# Designing a nanobody against dTTP/UTP pyrophosphatase

The target is dTTP/UTP pyrophosphatase from Lentisphaeria.

Target sequence: MILASASPRRADLLHRAGFRFEVLPASVEELPAVPGTAPDVALRNAERKADFMAASHPESTVIGADTVVELDGMILGKPADPDDALRILMLLSGKRHNVLTGVCIRNASRNIRIIFTDCTGVWFRPFDIDTAKLYMSRVNVLDKAGAYGIQEQGDMLVERIDGLFSNIVGLPVERVAESLRLIGEEPEESPHTNEKESAHE

Starting nanobody, numbered sequentially: EVQLVESGGGLVQPGGSLRLSCAASGFTDLGLYMSWVRQAPGKGLEWVSYISMFGGEINYADSVKGRFTISRDNSKNTLYLQMNSLRAEDTASYYCARSNDRSGDPAVWGQGTLVTVSS

Folding the sequences together gives this model.
Amino acid sequence: MILASASPRRADLLHRAGFRFEVLPASVEELPAVPGTAPDVALRNAERKADFMAASHPESTVIGADTVVELDGMILGKPADPDDALRILMLLSGKRHNVLTGVCIRNASRNIRIIFTDCTGVWFRPFDIDTAKLYMSRVNVLDKAGAYGIQEQGDMLVERIDGLFSNIVGLPVERVAESLRLIGEEPEESPHTNEKESAHE
Amino acid sequence: EVQLVESGGGLVQPGGSLRLSCAASGFTDLGLYMSWVRQAPGKGLEWVSYISMFGGEINYADSVKGRFTISRDNSKNTLYLQMNSLRAEDTASYYCARSNDRSGDPAVWGQGTLVTVSS
């Protein structure tokens, strides 16, 4: 199984779900961030990544993904500089935005193509500019779409969510795992909650 | 898929202490909010406490404030409740819950662990 993504967060999520895979990043030209196109952009970019790796690995199950942050149709990328990061954070403050991940699961030899987009609504606290500056002093915001990462001091900014937490991290792994199960890709091992007394399972 | 399992309940004397644990299994993170809810014998559910992902927001019910401490370890997918100065009225089944907001509208519940405070 191949994860066609360089994201360490996606790899970690898929690993925690008990899957074994190779990380083979796809270098593909991503679609432009045109306002009002966030679901299509995320899905089409995911397909391009999966199709690229499936072409050279037709016997393998390949997972492509792409995540966008969207406010009122506007796709929010990585900030250009600290002033742009502050502007983005204050734009999002007290509002609901979307985090959308497009997913494509391919196996070319088996004629498998599973596509979907997952959306999580995120409500930001109505924080002031001093709180946003404090957040920026603690978190590297310039390498993050929307100028934030939920796993890095995220409860300073986020009041509530509607949808999968894993989707905000980078992969709706609950839905990916269900899709993988439906095509016969099972997790190889699950974490134990307690030490098993017996070796006779 | 997602399971929450509480442990650490038992029989304790008034004024004693217990530490409850709640372990998540599978690919679940503990999420944005985790909470403790209790149910005394023959009573309804009573919210006890919640904690946000990094402890930036923590709240307690007035009945336990100053005696109970909630904490979480995201690396171990484990929630804790340290219960000190226990009273007979703290006797209940204690449940952990995972929520997307602070209202305690939980998507996932544990099975519960029984705490009995008796002389």

Every structure and effect described here comes from computational prediction rather than measurement.

## 1. M53L + N100D

Problem: In the starting baseline, binder M53 rests on target F165, and N100 pairs backbones with target I161. What happens with M53L + N100D?

Solution: The design is a poorer predicted binder. No reliable pose emerges, so either leucine's branching or aspartate's charge could be responsible.

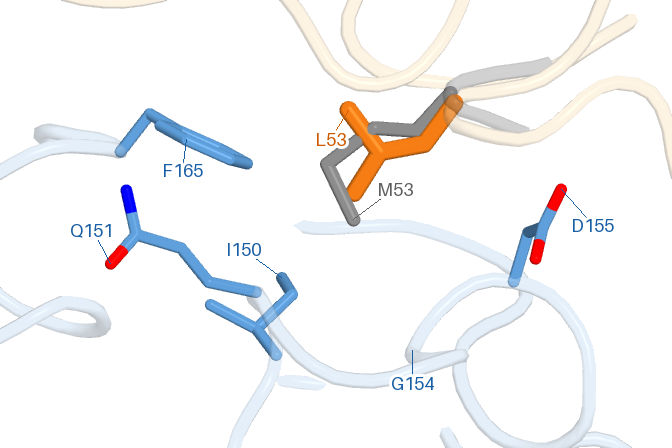
M53L near target Q151 and F165, with the old side chain gray, the new one orange and target residues blue. Each close-up shows one of several predicted models, with close polar atoms joined by dashes; some don't hold up in repeat predictions, and the text doesn't count them.

## 2. F54R + E57D

Problem: Binder F54 lies against target Q151, Q153 and D155, while E57 forms a salt bridge with target R125. How does F54R + E57D fare?

Solution: It is predicted to diminish binding greatly. Its placement is uncertain, but arginine may replace the ring poorly, and the shorter aspartate may not reach R125.

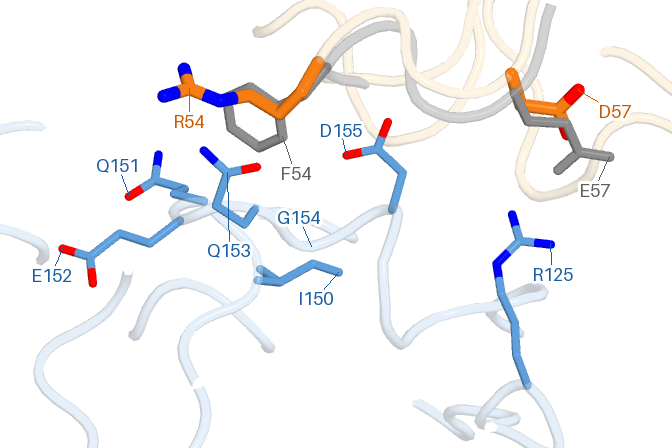
F54R + E57D near target R125, Q151 and D155.

## 3. G26Y + D29F

Problem: Binder G26 grazes target R16, and D29 bridges to that arginine while touching target F165. What does G26Y + D29F do?

Solution: This better predicted binder becomes the baseline. The pose shifts, and Y26 lies against target R16 and hydrogen-bonds to target Q151, while F29 finds no lasting partner. Binder F27 and L30 gain contact with target L13 and F165, respectively. The added packing may outweigh the lost salt bridge.

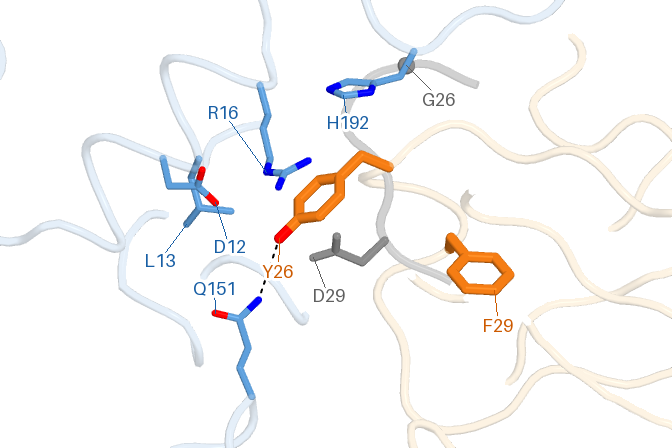
G26Y + D29F near target L13, R16 and Q151, with the old binder laid onto the new pose.

## 4. M53Y + S103R

Problem: Binder M53 now touches target Q151 and F165, while S103 has no regular partner. What follows from M53Y + S103R?

Solution: The pair is expected to help and is carried forward. Y53 meets target F165, a plausible aromatic pairing, while R103 makes no consistent contact. The pose moves again: binder Y26 trades its bond to target Q151 for one to the L13 backbone and gains contact with A17. Neither swap can be credited alone.

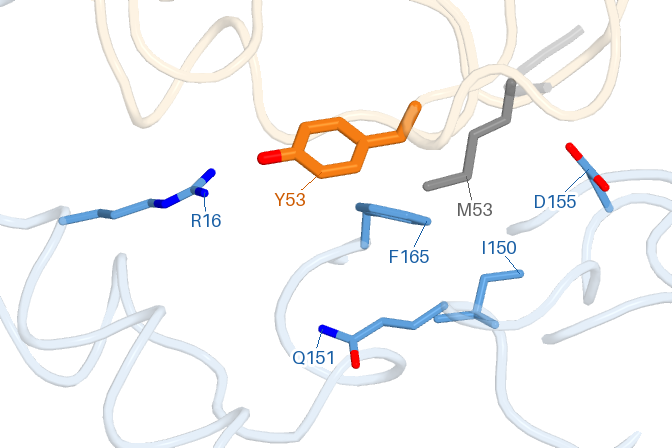
M53Y near target R16, Q151 and F165.

## 5. Y26G + R103S

Problem: Binder Y26 bonds to target L13 and covers R16 and A17, whereas R103 has no stable contact. What if Y26G + R103S restores the original residues?

Solution: This is a far poorer predicted binder, with no dependable pose. Losing the ring that covers the target helix is the likelier cause, though it is not isolated.

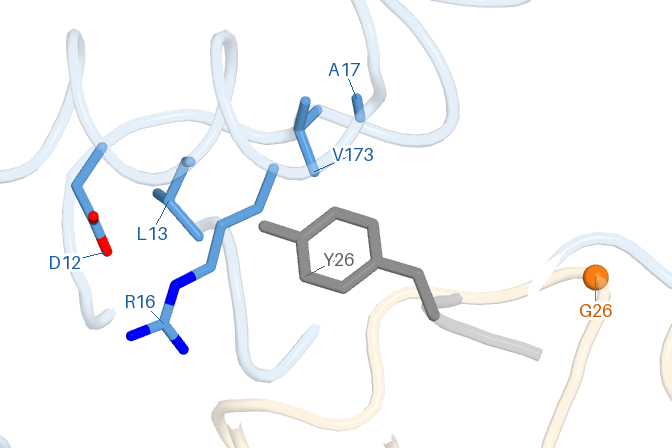
Y26G near target L13, R16 and A17, with the variant laid onto the earlier pose.

## 6. F27L + Y53F

Problem: Binder F27, in CDR1, sits on target helix residues A17, V173, E174 and A177, and Y53 meets target F165. What about F27L + Y53F?

Solution: The swaps are expected to hurt. F53 keeps its partner, but L27 retains only target E174, and binder Y26 loses its bond to target L13. Leucine is probably too small to span this patch.

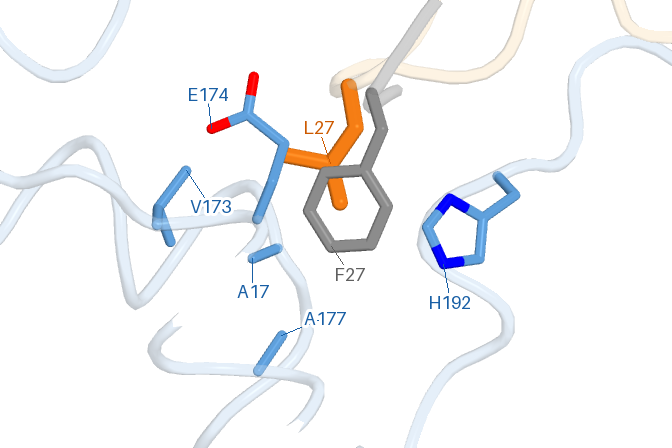
F27L near target A17, V173, E174 and A177.

## 7. G31L + E57H + R102Y

Problem: Binder G31 brushes target F165, E57 engages target R125 and D155, and R102 bonds to the backbone of target V158 and E159, near positively charged R125. How does G31L + E57H + R102Y compare?

Solution: Predicted binding falls sharply. With no trustworthy pose, the lost salt bridge, lost hydrogen bonds and added bulk all remain possible causes.

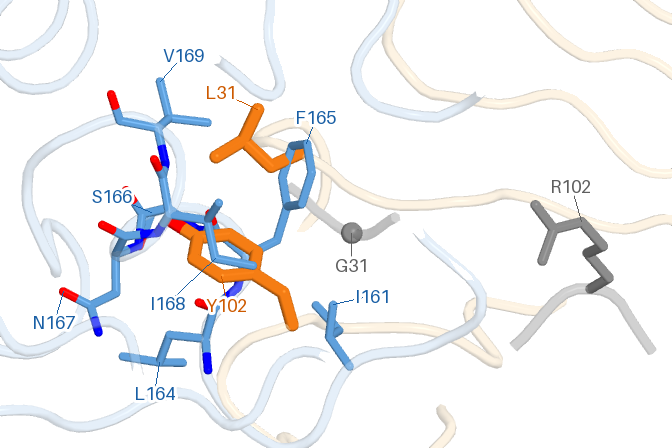
R102Y and G31L near target I161, F165 and S166, with the variant laid onto the earlier pose.

## 8. Y26M + G56R + N100T

Problem: Binder Y26 covers target R16 and A17, G56 skims target D155, and N100 pairs with target I161. What comes of Y26M + G56R + N100T?

Solution: The set is expected to hurt badly, and the model cannot place it reliably. Methionine lacks tyrosine's ring and hydroxyl, and arginine may crowd the CDR2 turn.

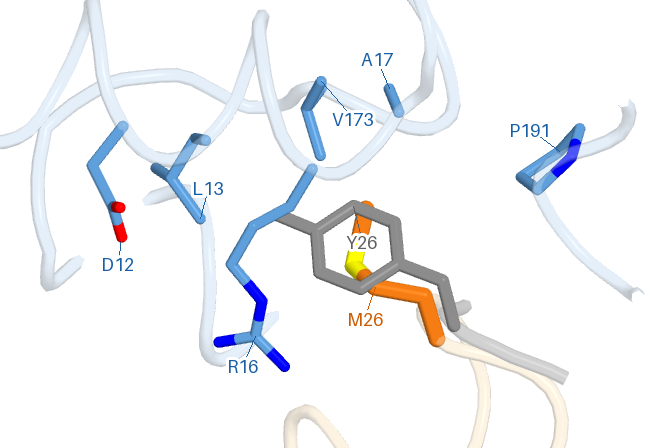
Y26M near target L13, R16 and A17.

## 9. Y33R + N100S

Problem: Binder Y33 lightly touches target V158 and E159, and N100 lies against target I161. Where does Y33R + N100S lead?

Solution: It gives a much poorer predicted binder with an unresolved pose. The contacts offer little explanation, although Y33 might support the binder's own loops.

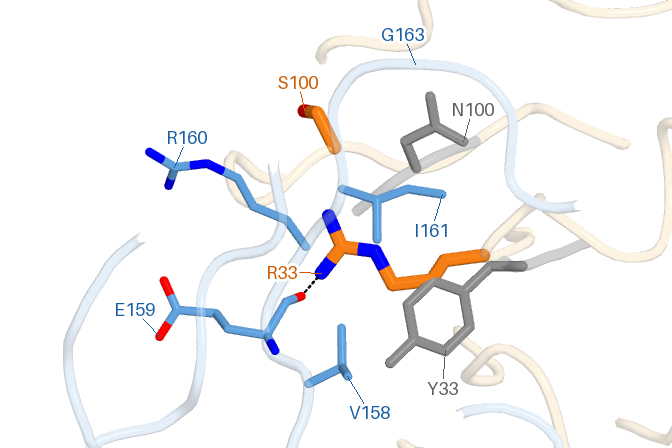
Y33R + N100S near target V158, E159 and I161.

## 10. L30F + E57H

Problem: Binder L30 touches target L13, and E57 pairs with target R125. What is the effect of L30F + E57H?

Solution: A large loss of binding is predicted, and no clear pose forms. As in design 7, histidine removes the negative charge facing R125, though the bulkier F30 may also matter.

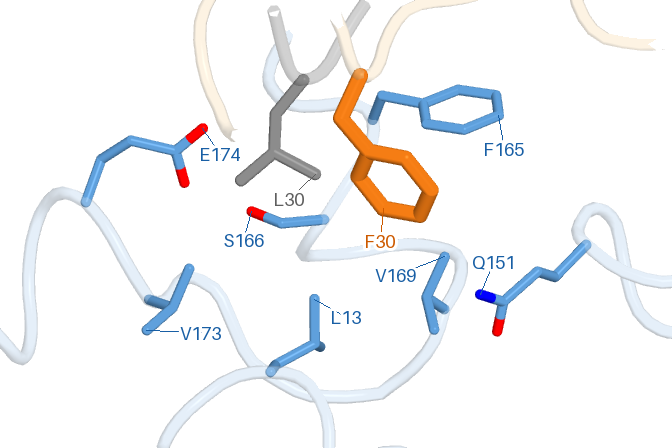
L30F near target L13, F165 and V169.

## 11. Y26G + N100E + P106A

Problem: Binder Y26 bonds to target L13 and N100 to target I161, while P106 has no steady partner. How does Y26G + N100E + P106A do?

Solution: It is predicted to diminish binding severely, leaving the pose undetermined. Losing Y26 could suffice, so this says little about the other swaps.

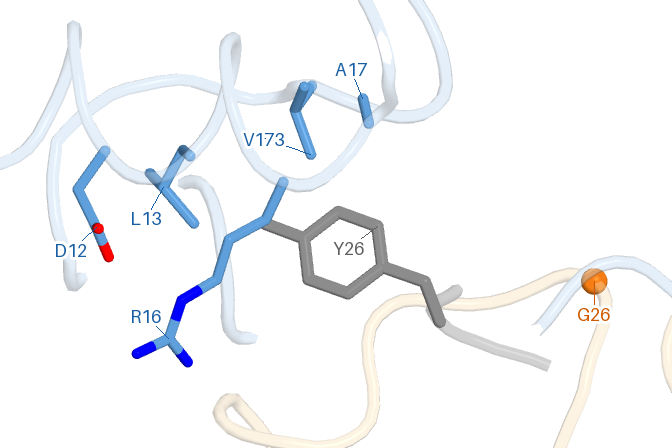
Y26G near target L13, R16 and A17, with the variant laid onto the earlier pose.

## 12. Y26G + Y53W + N100E

Problem: Binder Y26, Y53 and N100 touch target R16, F165 and I161, respectively. What happens with Y26G + Y53W + N100E?

Solution: This is a far poorer predicted binder, lacking a credible pose. It shares two swaps with design 11, so tryptophan's own effect is unknown.

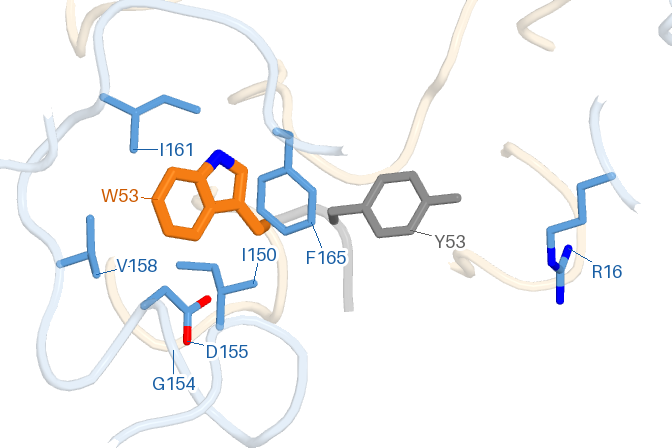
Y53W near target R16, I150 and F165.

## 13. F54N + E57S + R102Y

Problem: Binder F54 now nestles against target I150, Q151 and F165, E57 pairs with target R125, and R102 bonds to target V158 and E159. What does F54N + E57S + R102Y bring?

Solution: The swaps are expected to hurt greatly. In a shifted pose, N54 and Y102 only graze the target, and S57 keeps target D155 but loses R125. Giving up packing, a salt bridge and hydrogen bonds together probably explains the drop.

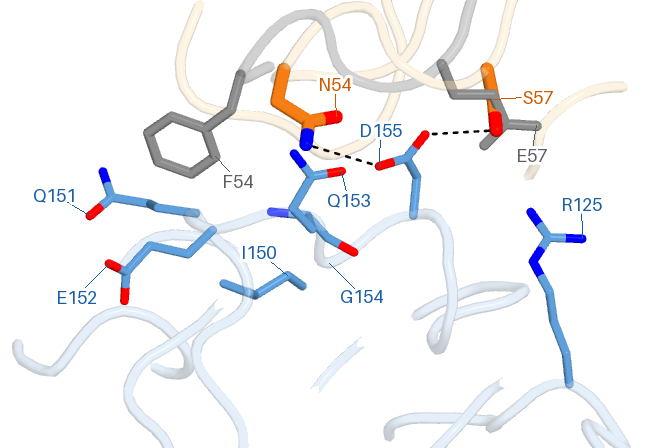
F54N + E57S near target R125, I150, Q151 and D155.

## 14. Y26I + E57K

Problem: Binder Y26 contacts target L13, R16 and A17, and E57 faces target R125. How does Y26I + E57K fare?

Solution: It is predicted to diminish binding. I26 keeps only target R16, and K57 puts positive charge beside target R125. Reduced packing and repulsion may both contribute.

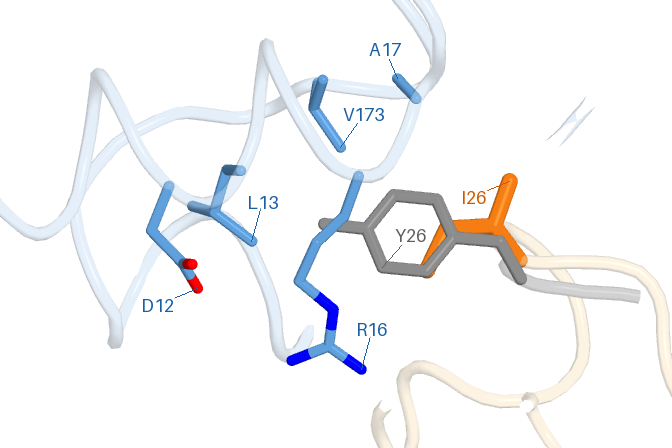
Y26I near target L13, R16 and A17.

## 15. Y26S + E57P

Problem: Binder Y26 hydrogen-bonds to target L13, and E57's backbone bonds to target D155. What about Y26S + E57P?

Solution: Expected binding drops steeply, with no convincing pose. Serine probably lacks tyrosine's reach, and proline has neither a charge nor a backbone NH to donate.

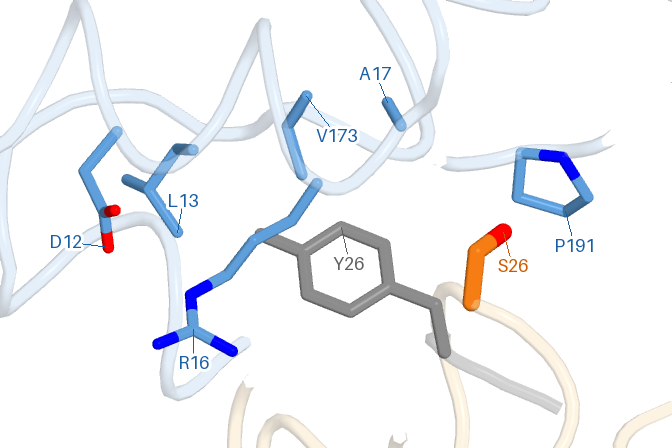
Y26S near target L13, R16 and A17.

## 16. S52D + Y53F

Problem: Binder S52 hydrogen-bonds to target D155, and Y53 leans on target F165. What results from S52D + Y53F?

Solution: Predicted binding is essentially unchanged, so the baseline stays. F53 still meets F165, suggesting that the hydroxyl is dispensable and that F27L drove the loss in design 6. D52 places like charge beside target D155, and the contacts do not explain why this is tolerated.

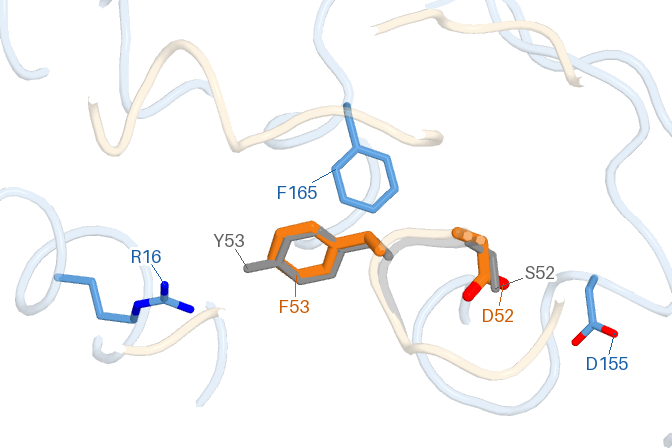
S52D + Y53F near target R16, D155 and F165.

## 17. F54Y + N100Q + P106G

Problem: Binder F54 touches target I150, Q151 and F165, N100 pairs with target I161, and P106 has no persistent contact. How does F54Y + N100Q + P106G compare?

Solution: It is predicted to boost binding and becomes the baseline. Y54 keeps the same partners, and G106 gains none. Q100 preserves the pairing and adds a hydrogen bond to the target G163 backbone. Glutamine's longer reach may be the benefit, but no design isolates it.

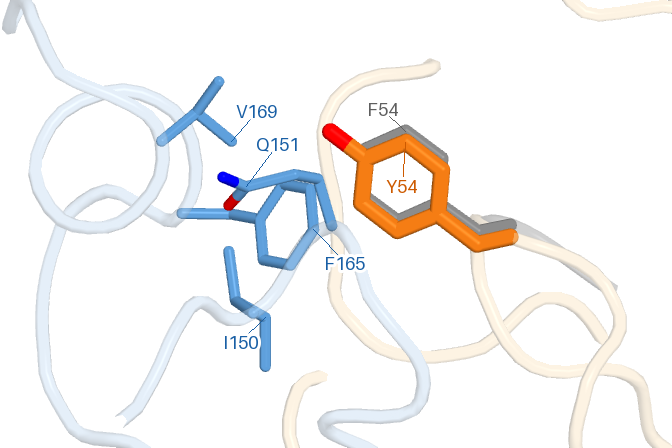
F54Y near target I150, Q151 and F165.

## What this target wants

Design 17 is the best overall and a far better predicted binder than the start. It carries G26Y + D29F + M53Y + F54Y + N100Q + S103R + P106G.

Final sequence: EVQLVESGGGLVQPGGSLRLSCAASYFTFLGLYMSWVRQAPGKGLEWVSYISYYGGEINYADSVKGRFTISRDNSKNTLYLQMNSLRAEDTASYYCARSQDRRGDGAVWGQGTLVTVSS

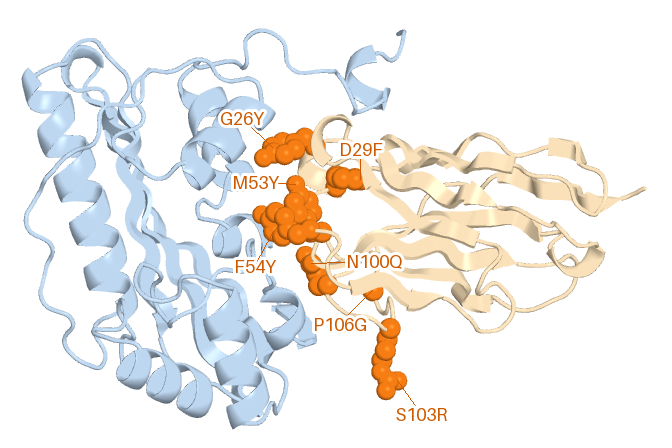
The final complex, with the target pale blue, the binder pale orange and side chains that differ from the start as orange spheres.

The predictions favor aromatic coverage of two patches. In CDR1, binder Y26 and F27 cover the target helices around L13, R16, A17 and V173, with Y26 also bonding to the L13 backbone. In CDR2, tyrosine or phenylalanine at 53 and 54 suits target F165 and nearby I150 and Q151.

They also favor polar anchors: glutamate at binder 57 for target R125, and a neutral amide at 100, with glutamine reaching target G163 while its backbone pairs with I161.

Avoid removing the rings at binder 26, 27 or 54, or shortening, neutralizing or reversing the charged side chain at 57. Every such design is a poorer predicted binder than its baseline, though each changes several residues at once.